An arginine on a surface loop is the most distinctive residue of this site on the SnoaL-like domain-containing protein from Sphaerobacter. The binder is an antibody Fv with a heavy chain (HC) and a light chain (LC). All structures and changes in binding here come from computation, not measurement.

Target sequence: MAAIDLAREYISRVNGRDGSGAAALFAQDGEIIAPVGRVYRGWDAIAAFIEAAPPATTAQIAERTMGTHRVVLHGVVQTPRFAPAQIEWIFDVDGDRIRRLTINHLRD

Starting design: VH: EVQLVQSGAEVKKPGSSVKVSCKASGGSLISSDTNWVRQAPGQGLEWMGGILVVYDITNYAQKFQGRVTITADESTSTAYMELSSLRSEDTAVYFCARSTEKNLDALDIWGQGTMVTVSS VL: QSVLTQPPSASGTPGLRVTISCSGSSSIIGDNDVNWYQHLPGTAPKLLIHSNNKRASGVPDRFSGSKSGTSASLAISGLQSEDEADYYCAAIDSKTSGEVFGGGTKLTVL

This is the structural model for those sequences.
């Protein structure tokens, strides 16, 4: 699976509320770095984090591939009671698995 | 099933601050949103604000802007609401509430409420 | 007062039907889904209706909701004495991105 395909599959499984399926895209010791540096390591922690997160909205997602190992997604997340938020997802890929996903809130 | 358990009742003096906790229990992480709603004696329900931890987003009702701070500690599955510069009209029962993953626009899980009394 | 307007009180006869109205603006009820809450004194609020007309889990089907334009309505058929409570509509206000509760309706069953 190319890095961009893993990134797209992550978003699709999160939007489908498939927390364990999205976590399976990660290496066994893979991690999510949530905003302000909170870290979720391993499949169980990643699945729990994903199941707690709302699906990304269908608002525009810009994609940028940086070599074969990194993908950056930018999107706008809209949820009830919150203003639209610009979010950056940075996928660092090793082989056919996500090693690290960094999630940033882009404040502007 | 997730339960929200709040800290106990508090009596405060005008001008001070109060910090109410809301712990999610039942083996679940704190939800993607946690909201705070209050009811003063003889008054209706009033939304104060909420937090969406996964994206580090807060939103506060205009009435409370500048006096309320909502935070969360993911390691303890606990959300907090701090209200500063307390006045007698802040005497109320304070509830935390959250939506389920399927219905993000409705509050279907509620804490038991925390009575805060502000007396001169 | 509240930007969502409810009658402050309503009454109904056991076994009959009562409705509770909720009026707002295009930026609130027009644009956004309406939720309804039941609140018994001394307890936490309970979600009755979400997404305008969908019953929350465990809510009897004698409770129903509707929305038309900038108005919403909660209907209770087969009214029972335990339905005496305060009832609140709620929705997001697109202008502020915040949630708004109606002023509440005290329902009395006579």
């Amino acid at each position: 699976m190319a890095a961009i395909d893993l990134a797209r599959e992550y978003i699709s499984r999160v939007n489908g509320r498939d927390g364990s399926g999205a976590a399976a895209l990660f290496a066994q010791d893979g991690e999510i770095i949530a905003p302000v540096g909170r870290v979720y390591r391993g499949w169980d922690a990643i699945a729990a984090f994903i199941e707690a997160a709302p699906p990304a909205t269908t608002a525009q997602i810009a994609e940028r591939t940086m070599g074969t190992h990194r993908v950056v997604l930018h999107g706008v997340v809209q949820t009830p009671r919150f203003a639209p938020a610009q979010i950056e997802w940075i996928f660092d890929v090793d082989g056919d698995r996500i090693r690290r996903l960094t999630i940033n809130h882009l404040r502007d | 099933e997730v339960q929200l358990v709040q800290s106990g009742a508090e009596v405060k003096k005008p001008g001070s601050s109060v910090k109410v906790s809301c712990k999610a229990s039942g083996g679940s992480l704190i939800s993607s949103d946690t909201n705070w709603v209050r009811q003063a004696p003889g008054q209706g329900l009033e939304w104060m604000g909420g937090i969406l931890v996964v994206y580090d987003i807060t939103n506060y009702a205009q009435k409370f802007q500048g006096r309320v701070t909502i935070t969360a500690d993911e390691s303890t599955s606990t959300a907090y609401m701090e209200l500063s510069s307390l006045r007698s009209e802040d005497t109320a029962v304070y509830f935390c509430a959250r939506s389920t993953e399927k219905n993000l626009d409705a509050l279907d899980i509620w804490g038991q409420g925390t009575m805060v009394t502000v007396s001169s | 007062q509240s930007v969502l307007t409810q009658p402050p009180s309503a009454s109904g006869t056991p076994g009959l039907r009562v409705t509770i109205s909720c009026s707002g603006s295009s930026s609130i009820i027009g644009d956004n889904d309406v939720n309804w809450y039941q609140h018994l004194p001394g307890t936490a609020p309970k979600l009755l209706i979400h997404s305008n007309n969908k019953r929350a889990s465990g809510v009897p089907d004698r409770f129903s909701g509707s929305k038309s334009g900038t108005s919403a309505s909660l209907a209770i058929s087969g009214l029972q004495s335990e339905d005496e409570a305060d009832y609140y509509c709620a929705a997001i206000d697109s202008k502020t991105s915040g949630e708004v509760f109606g002023g509440g309706t005290k329902l009395t069953v006579l």

Numbering is sequential along each chain, not by an antibody scheme. Binder residues carry HC or LC, and numbered residues without a label belong to the target.

In the starting design, the first lead, that arginine (Arg81) forms salt bridges with HC Asp33 and LC Glu99. Both chains touch the adjacent Phe82, while CDR-H2 extends toward Phe49, Val77 and Ile87.

## HC L52P

Mutant HC L52P is flagged as down in predicted affinity. HC Leu52, in CDR-H2, rests against Pro54, Thr79 and Phe82, whereas the mutant cannot be placed reliably on the target. Proline probably gives up some of this packing and may distort the loop. The starting design remains the current lead.

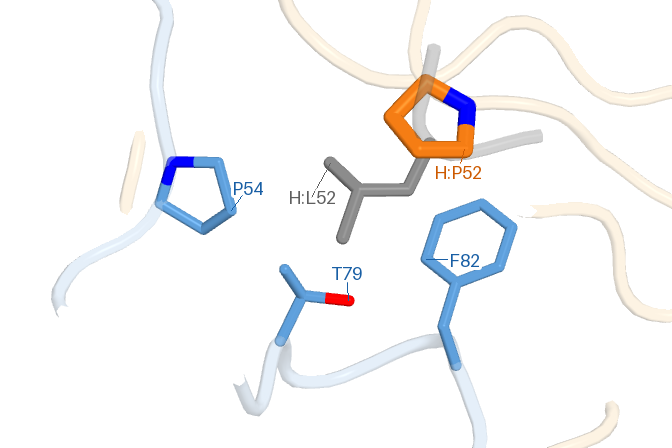
HC L52P is shown with the old side chain in gray, the new one in orange, and target Pro54, Thr79 and Phe82 in blue. Throughout, dashed lines are the polar contacts of just the one model drawn; only those that persist from model to model count as bonds in the text.

## HC I30F/Y55D

The modelled interaction between the target and the HC I30F/Y55D mutant suffers. In the current lead, HC Ile30 in CDR-H1 has no stable contact, while HC Tyr55 in CDR-H2 covers Val77, Ile87 and Ile103. The mutant has no dependable bound structure. A carboxylate probably suits that hydrophobic patch poorly, but the two mutations are not separated here. Both are dropped.

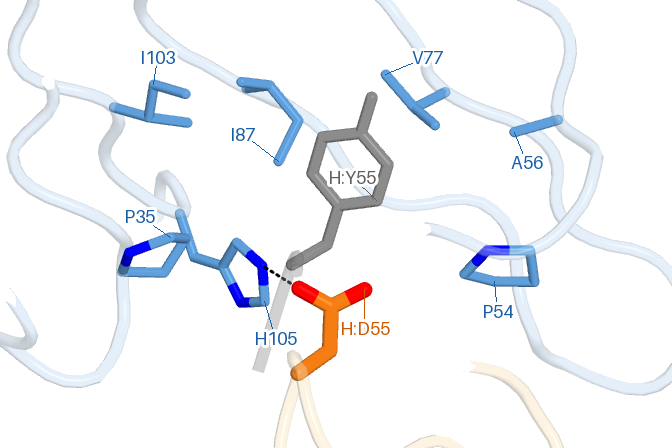
HC Y55D is shown with target residues including Val77, Ile87 and Ile103.

## HC Y55E

Swapped into the current lead, HC Y55E impairs predicted binding. The ring that lies on Val77, Ile87 and Ile103 is gone, and the binder's placement is again uncertain. Taken together, the two acidic replacements suggest that these strand residues prefer a nonpolar partner. HC Tyr55 stays.

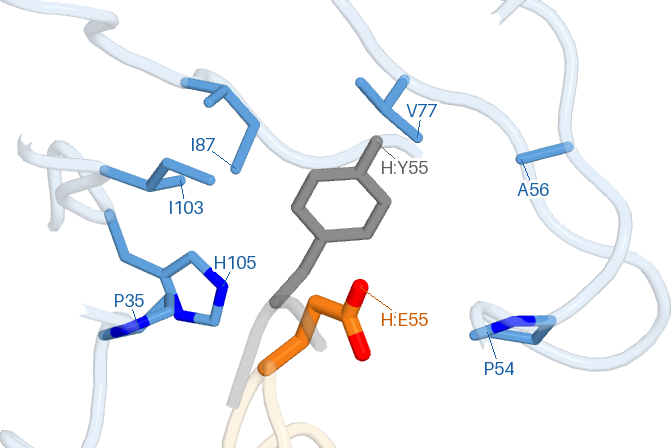
HC Y55E appears with target residues including Val77, Ile87 and Ile103.

## LC S97Y

For mutant LC S97Y, predicted affinity is up. LC Ser97, in CDR-L3, touches only Phe82, whereas tyrosine lies along Arg81, Phe82, Ala83 and Pro84. Wider coverage of the loop plausibly outweighs the loss of packing between HC Asn59 and Arg81. This mutant becomes the current lead.

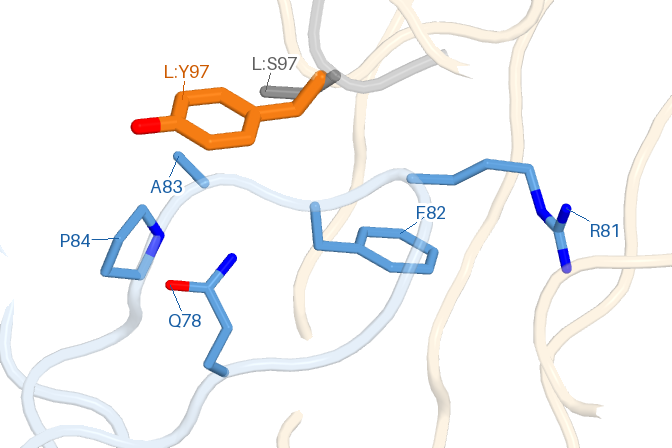
LC S97Y is shown with target Gln78, Arg81, Phe82, Ala83 and Pro84.

## HC S31T/LC Y97F

The computed interaction with the HC S31T/LC Y97F mutant is essentially unaffected. HC Ser31 in CDR-H1 sits against Ala52, while threonine only grazes Tyr40, Ala52 and Pro54. LC Phe97 keeps Phe82, Ala83 and Pro84 but loses Arg81. Elsewhere, HC Val54 gains Ala53 and HC Ile57 leaves His105. The tyrosine hydroxyl seems dispensable, unless the mutations offset each other. Neither is kept.

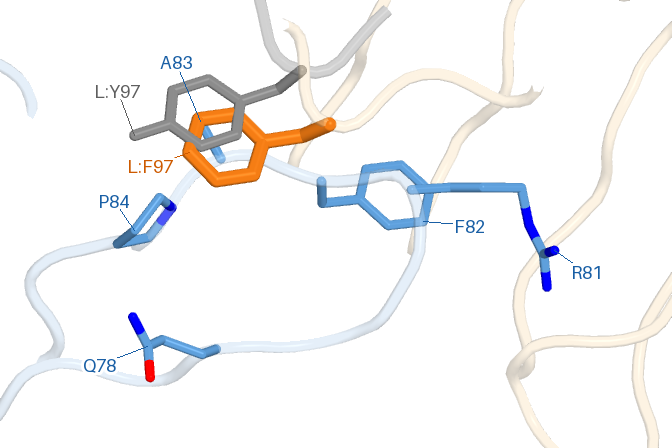
LC Y97F is shown with target Gln78 and Arg81 through Pro84.

## HC D56V

Introduced into the current lead, HC D56V boosts predicted binding. HC Asp56, in CDR-H2, touches Val36, hydrogen bonds through its backbone to His105 and forms a salt bridge with Arg107. Valine retains only the Val36 contact, and HC Ser31 stops packing against Ala52. These losses do not explain the gain, although valine may be easier to bury beside Val36 than a charged group. The mutation is carried forward.

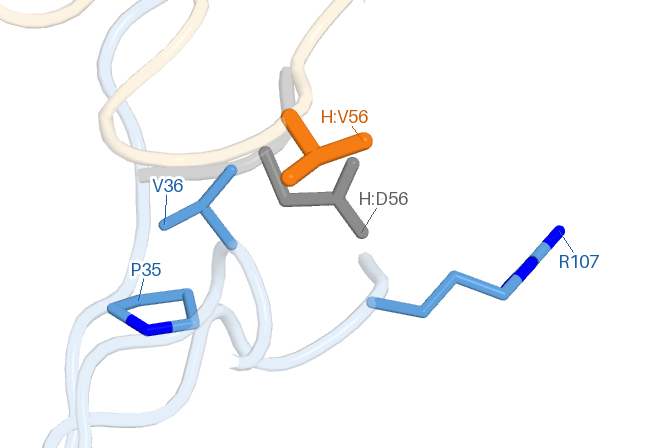
HC D56V is shown with target Pro35, Val36 and Arg107.

## HC S32G/D105N

Mutant HC S32G/D105N is flagged as up in predicted affinity. HC Ser32 in CDR-H1 has no consistent contact, and glycine just brushes Pro54. In CDR-H3, HC Asn105 hydrogen bonds to Arg81 through its own backbone, as the aspartate does. The contacts offer no clear cause, and neither mutation can be credited alone. Both join the current lead.

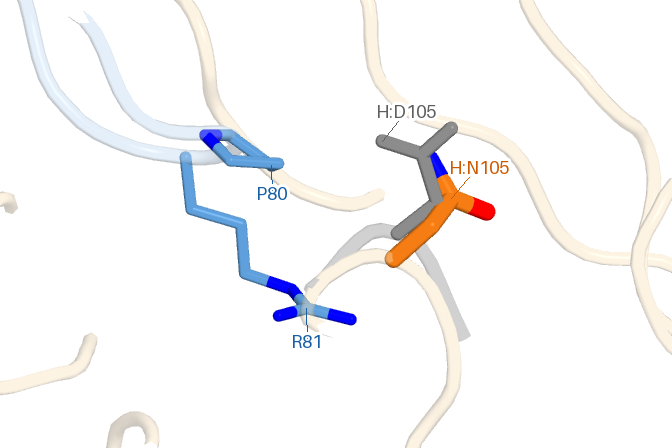
HC D105N is shown with target Pro80 and Arg81.

## HC N35Y

The modelled interaction between the target and the HC N35Y mutant weakens. HC Asn35, in CDR-H1, hardly reaches Arg81, while tyrosine presses against both Arg81 and Phe82. Packing is also gained at Tyr40, Ala53 and Pro54. However, HC Asp33 loses its salt bridge to Arg81, HC Ser31 its hydrogen bond to the Ala52 backbone, and HC Leu52 its contact with Thr79. The ring probably crowds out interactions worth more than those it adds, and the mutation is dropped.

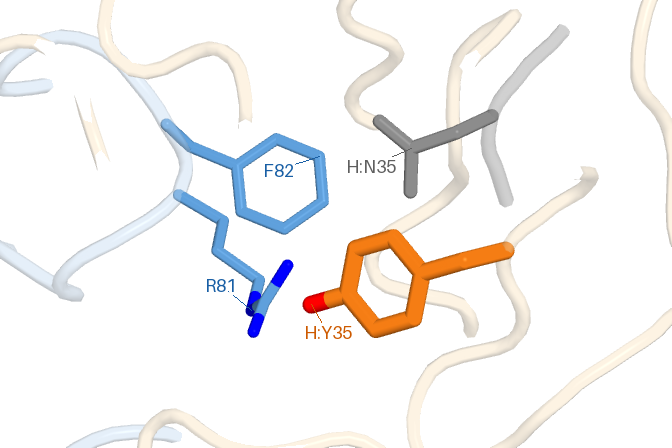
HC N35Y is shown with target Arg81 and Phe82.

## HC D33Y/N59V

Placed in the current lead, HC D33Y/N59V severely impairs predicted binding. HC Asp33 in CDR-H1 pairs with the charge of Arg81, HC Asn59 in CDR-H2 hydrogen bonds to its backbone, and both touch Phe82. No reliable complex emerges for the mutant. Tyrosine lacks the charge and valine the side-chain amide, so either or both may be responsible. Neither is retained.

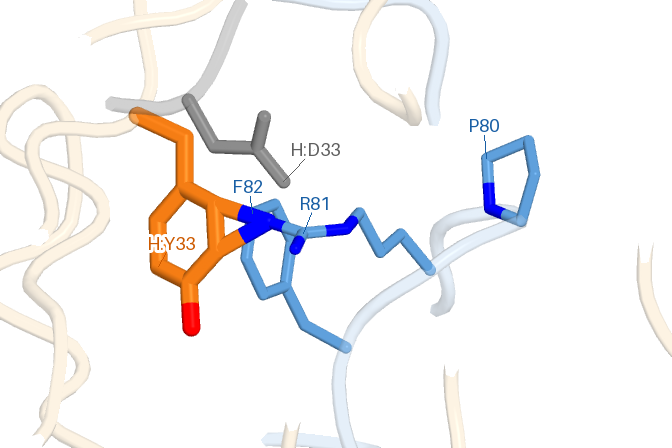
HC D33Y is shown with target Pro80, Arg81 and Phe82.

## HC E101A

For mutant HC E101A, predicted affinity is about flat. HC Glu101, in CDR-H3, leans on Pro54, while alanine only skims Ala52. The glutamate has no salt bridge to the target to lose, which may be why shortening it costs so little. The current lead stands.

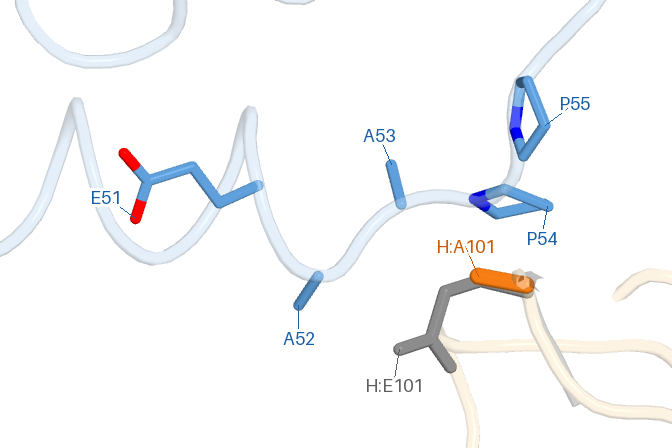
HC E101A is shown with target Glu51 through Pro55.

## HC E101A/LC I28N

The computed interaction with the HC E101A/LC I28N mutant is largely unchanged. This time HC Ala101 keeps the contact with Pro54, suggesting that it does not require a long side chain. LC position 28, in CDR-L1, makes no lasting contact as either isoleucine or asparagine. Neither mutation is adopted.

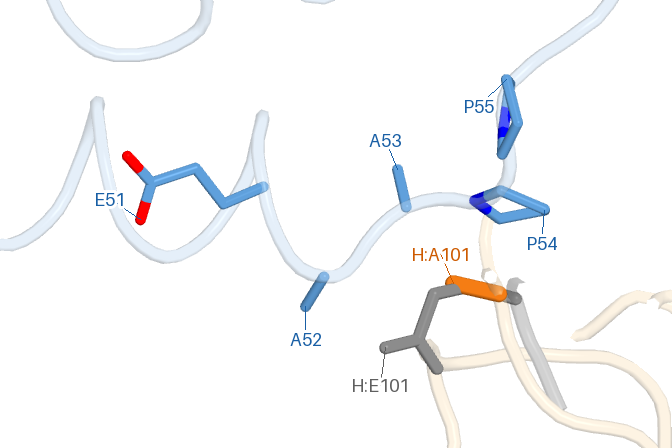
HC E101A, from the double mutant, appears with target Glu51 through Pro55.

## HC L107H/LC Y97L

Swapped into the current lead, HC L107H/LC Y97L sharply reduces predicted binding. HC Leu107 in CDR-H3 and LC Tyr97 both lie against Arg81, with the tyrosine continuing to Pro84. The mutant's position on the target is unresolved. Changing two neighbours of the arginine may disrupt its pocket, but the share of each is unknown. Both are discarded.

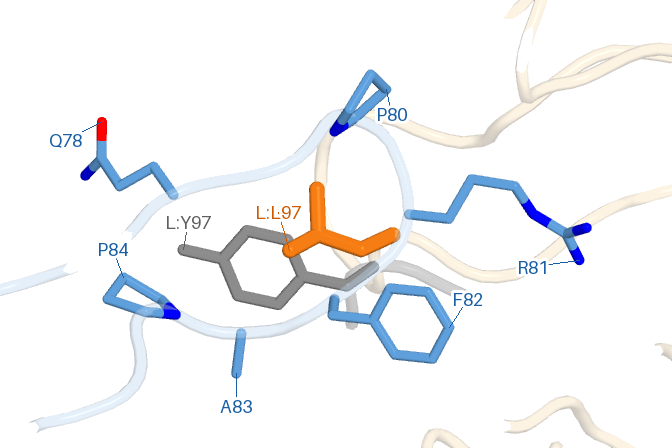
LC Y97L is shown with target Gln78 and Pro80 through Pro84.

## HC T58M/LC E99W

Mutant HC T58M/LC E99W is flagged as far down in predicted affinity. HC position 58, in CDR-H2, only grazes Phe82 before and after. In CDR-L3, tryptophan touches Arg81 but cannot replace the salt bridge from LC Glu99. The hydrogen bonds from HC Ser31 and HC Asn59 also disappear, as does the contact of HC Leu104 with Thr79, although the HC Val56 backbone gains a bond to His105. The missing charge pair is a plausible cause, but it is not tested alone. The pair is dropped.

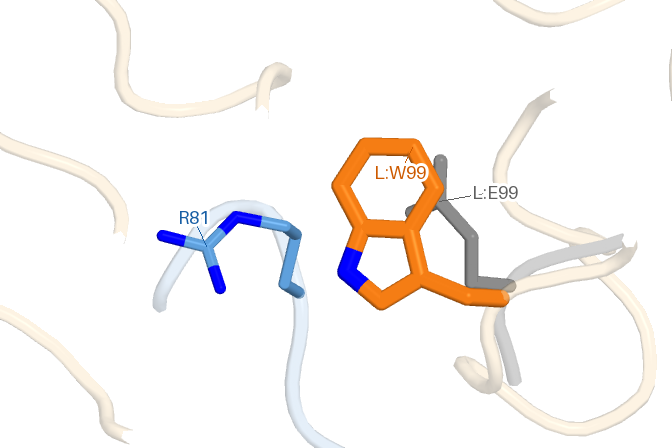
LC E99W is shown with target Arg81.

## HC D108A

The modelled interaction between the target and the HC D108A mutant is about the same. Neither aspartate nor alanine at this CDR-H3 position holds a contact with the target, which fits the neutral result. The current lead is unchanged.

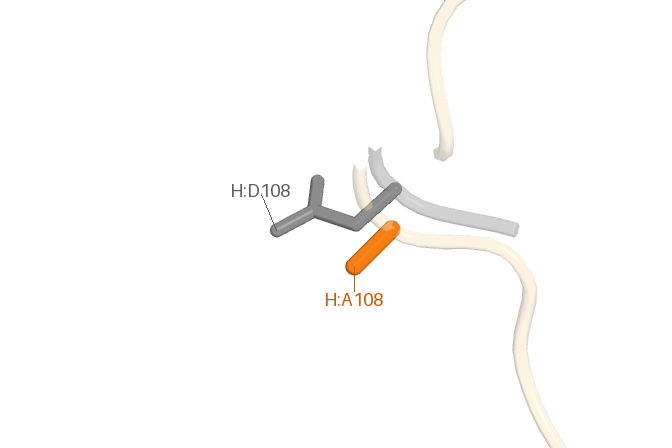
HC D108A is shown with no target residue near enough to draw.

## LC Y97N

Introduced into the current lead, LC Y97N does not appreciably alter predicted binding. Asparagine keeps Arg81 and Phe82 but gives up Ala83 and Pro84, so an aromatic ring appears unnecessary. Tyrosine, phenylalanine and asparagine all reach at least one loop residue besides Phe82, which may distinguish them from serine. LC Tyr97 stays.

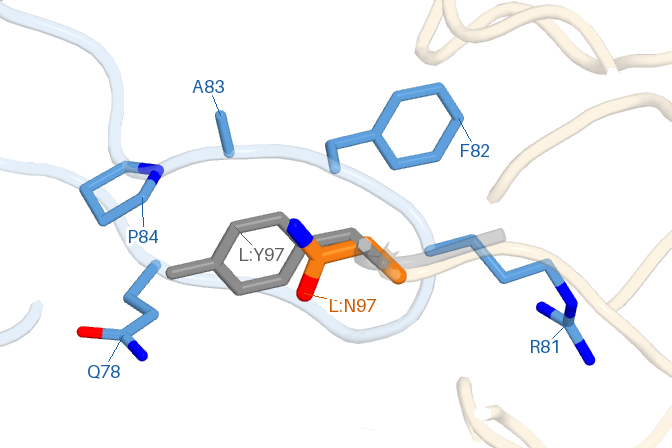
LC Y97N is shown with target Gln78 and Arg81 through Pro84.

## The final design and the target's preferences

The best design overall carries HC S32G/D56V/D105N and LC S97Y. It is predicted to bind far better than the starting design, with moderate confidence in the modelled interface.

Final design: VH: EVQLVQSGAEVKKPGSSVKVSCKASGGSLISGDTNWVRQAPGQGLEWMGGILVVYVITNYAQKFQGRVTITADESTSTAYMELSSLRSEDTAVYFCARSTEKNLNALDIWGQGTMVTVSS VL: QSVLTQPPSASGTPGLRVTISCSGSSSIIGDNDVNWYQHLPGTAPKLLIHSNNKRASGVPDRFSGSKSGTSASLAISGLQSEDEADYYCAAIDSKTYGEVFGGGTKLTVL

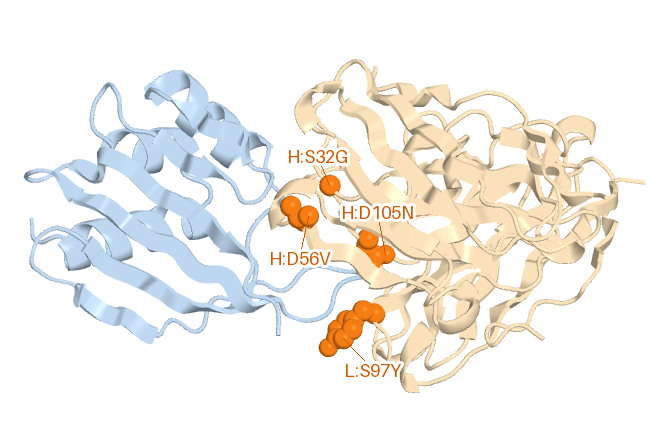
The final complex shows the target in pale blue and the binder in pale orange, with side chains that differ from the start as orange spheres.

The predictions favor a binder that encloses Arg81 and Phe82. Acidic side chains at HC 33 and LC 99 pair with the arginine, while HC Asn59 and the backbone at HC 104 and 105 supply hydrogen bonds. Aliphatic residues complete the enclosure, with HC Leu107 and LC Ile92 against Arg81, and HC Leu52 and HC Ile57 against Phe82. LC 97 seems best served by a side chain that reaches beyond Phe82, such as tyrosine or asparagine.

Away from that loop, the predictions favor tyrosine at HC 55 over Val77 and Ile87, and valine at HC 56 beside Pro35 and Val36. HC Gly32 and HC Asn105 are supported only as a pair, and HC 101 and 108 tolerate alanine. The predictions disfavor acids at HC 55, proline at HC 52, tyrosine at HC 35, and combinations that remove a salt bridge to Arg81 or replace two of its packing partners at once.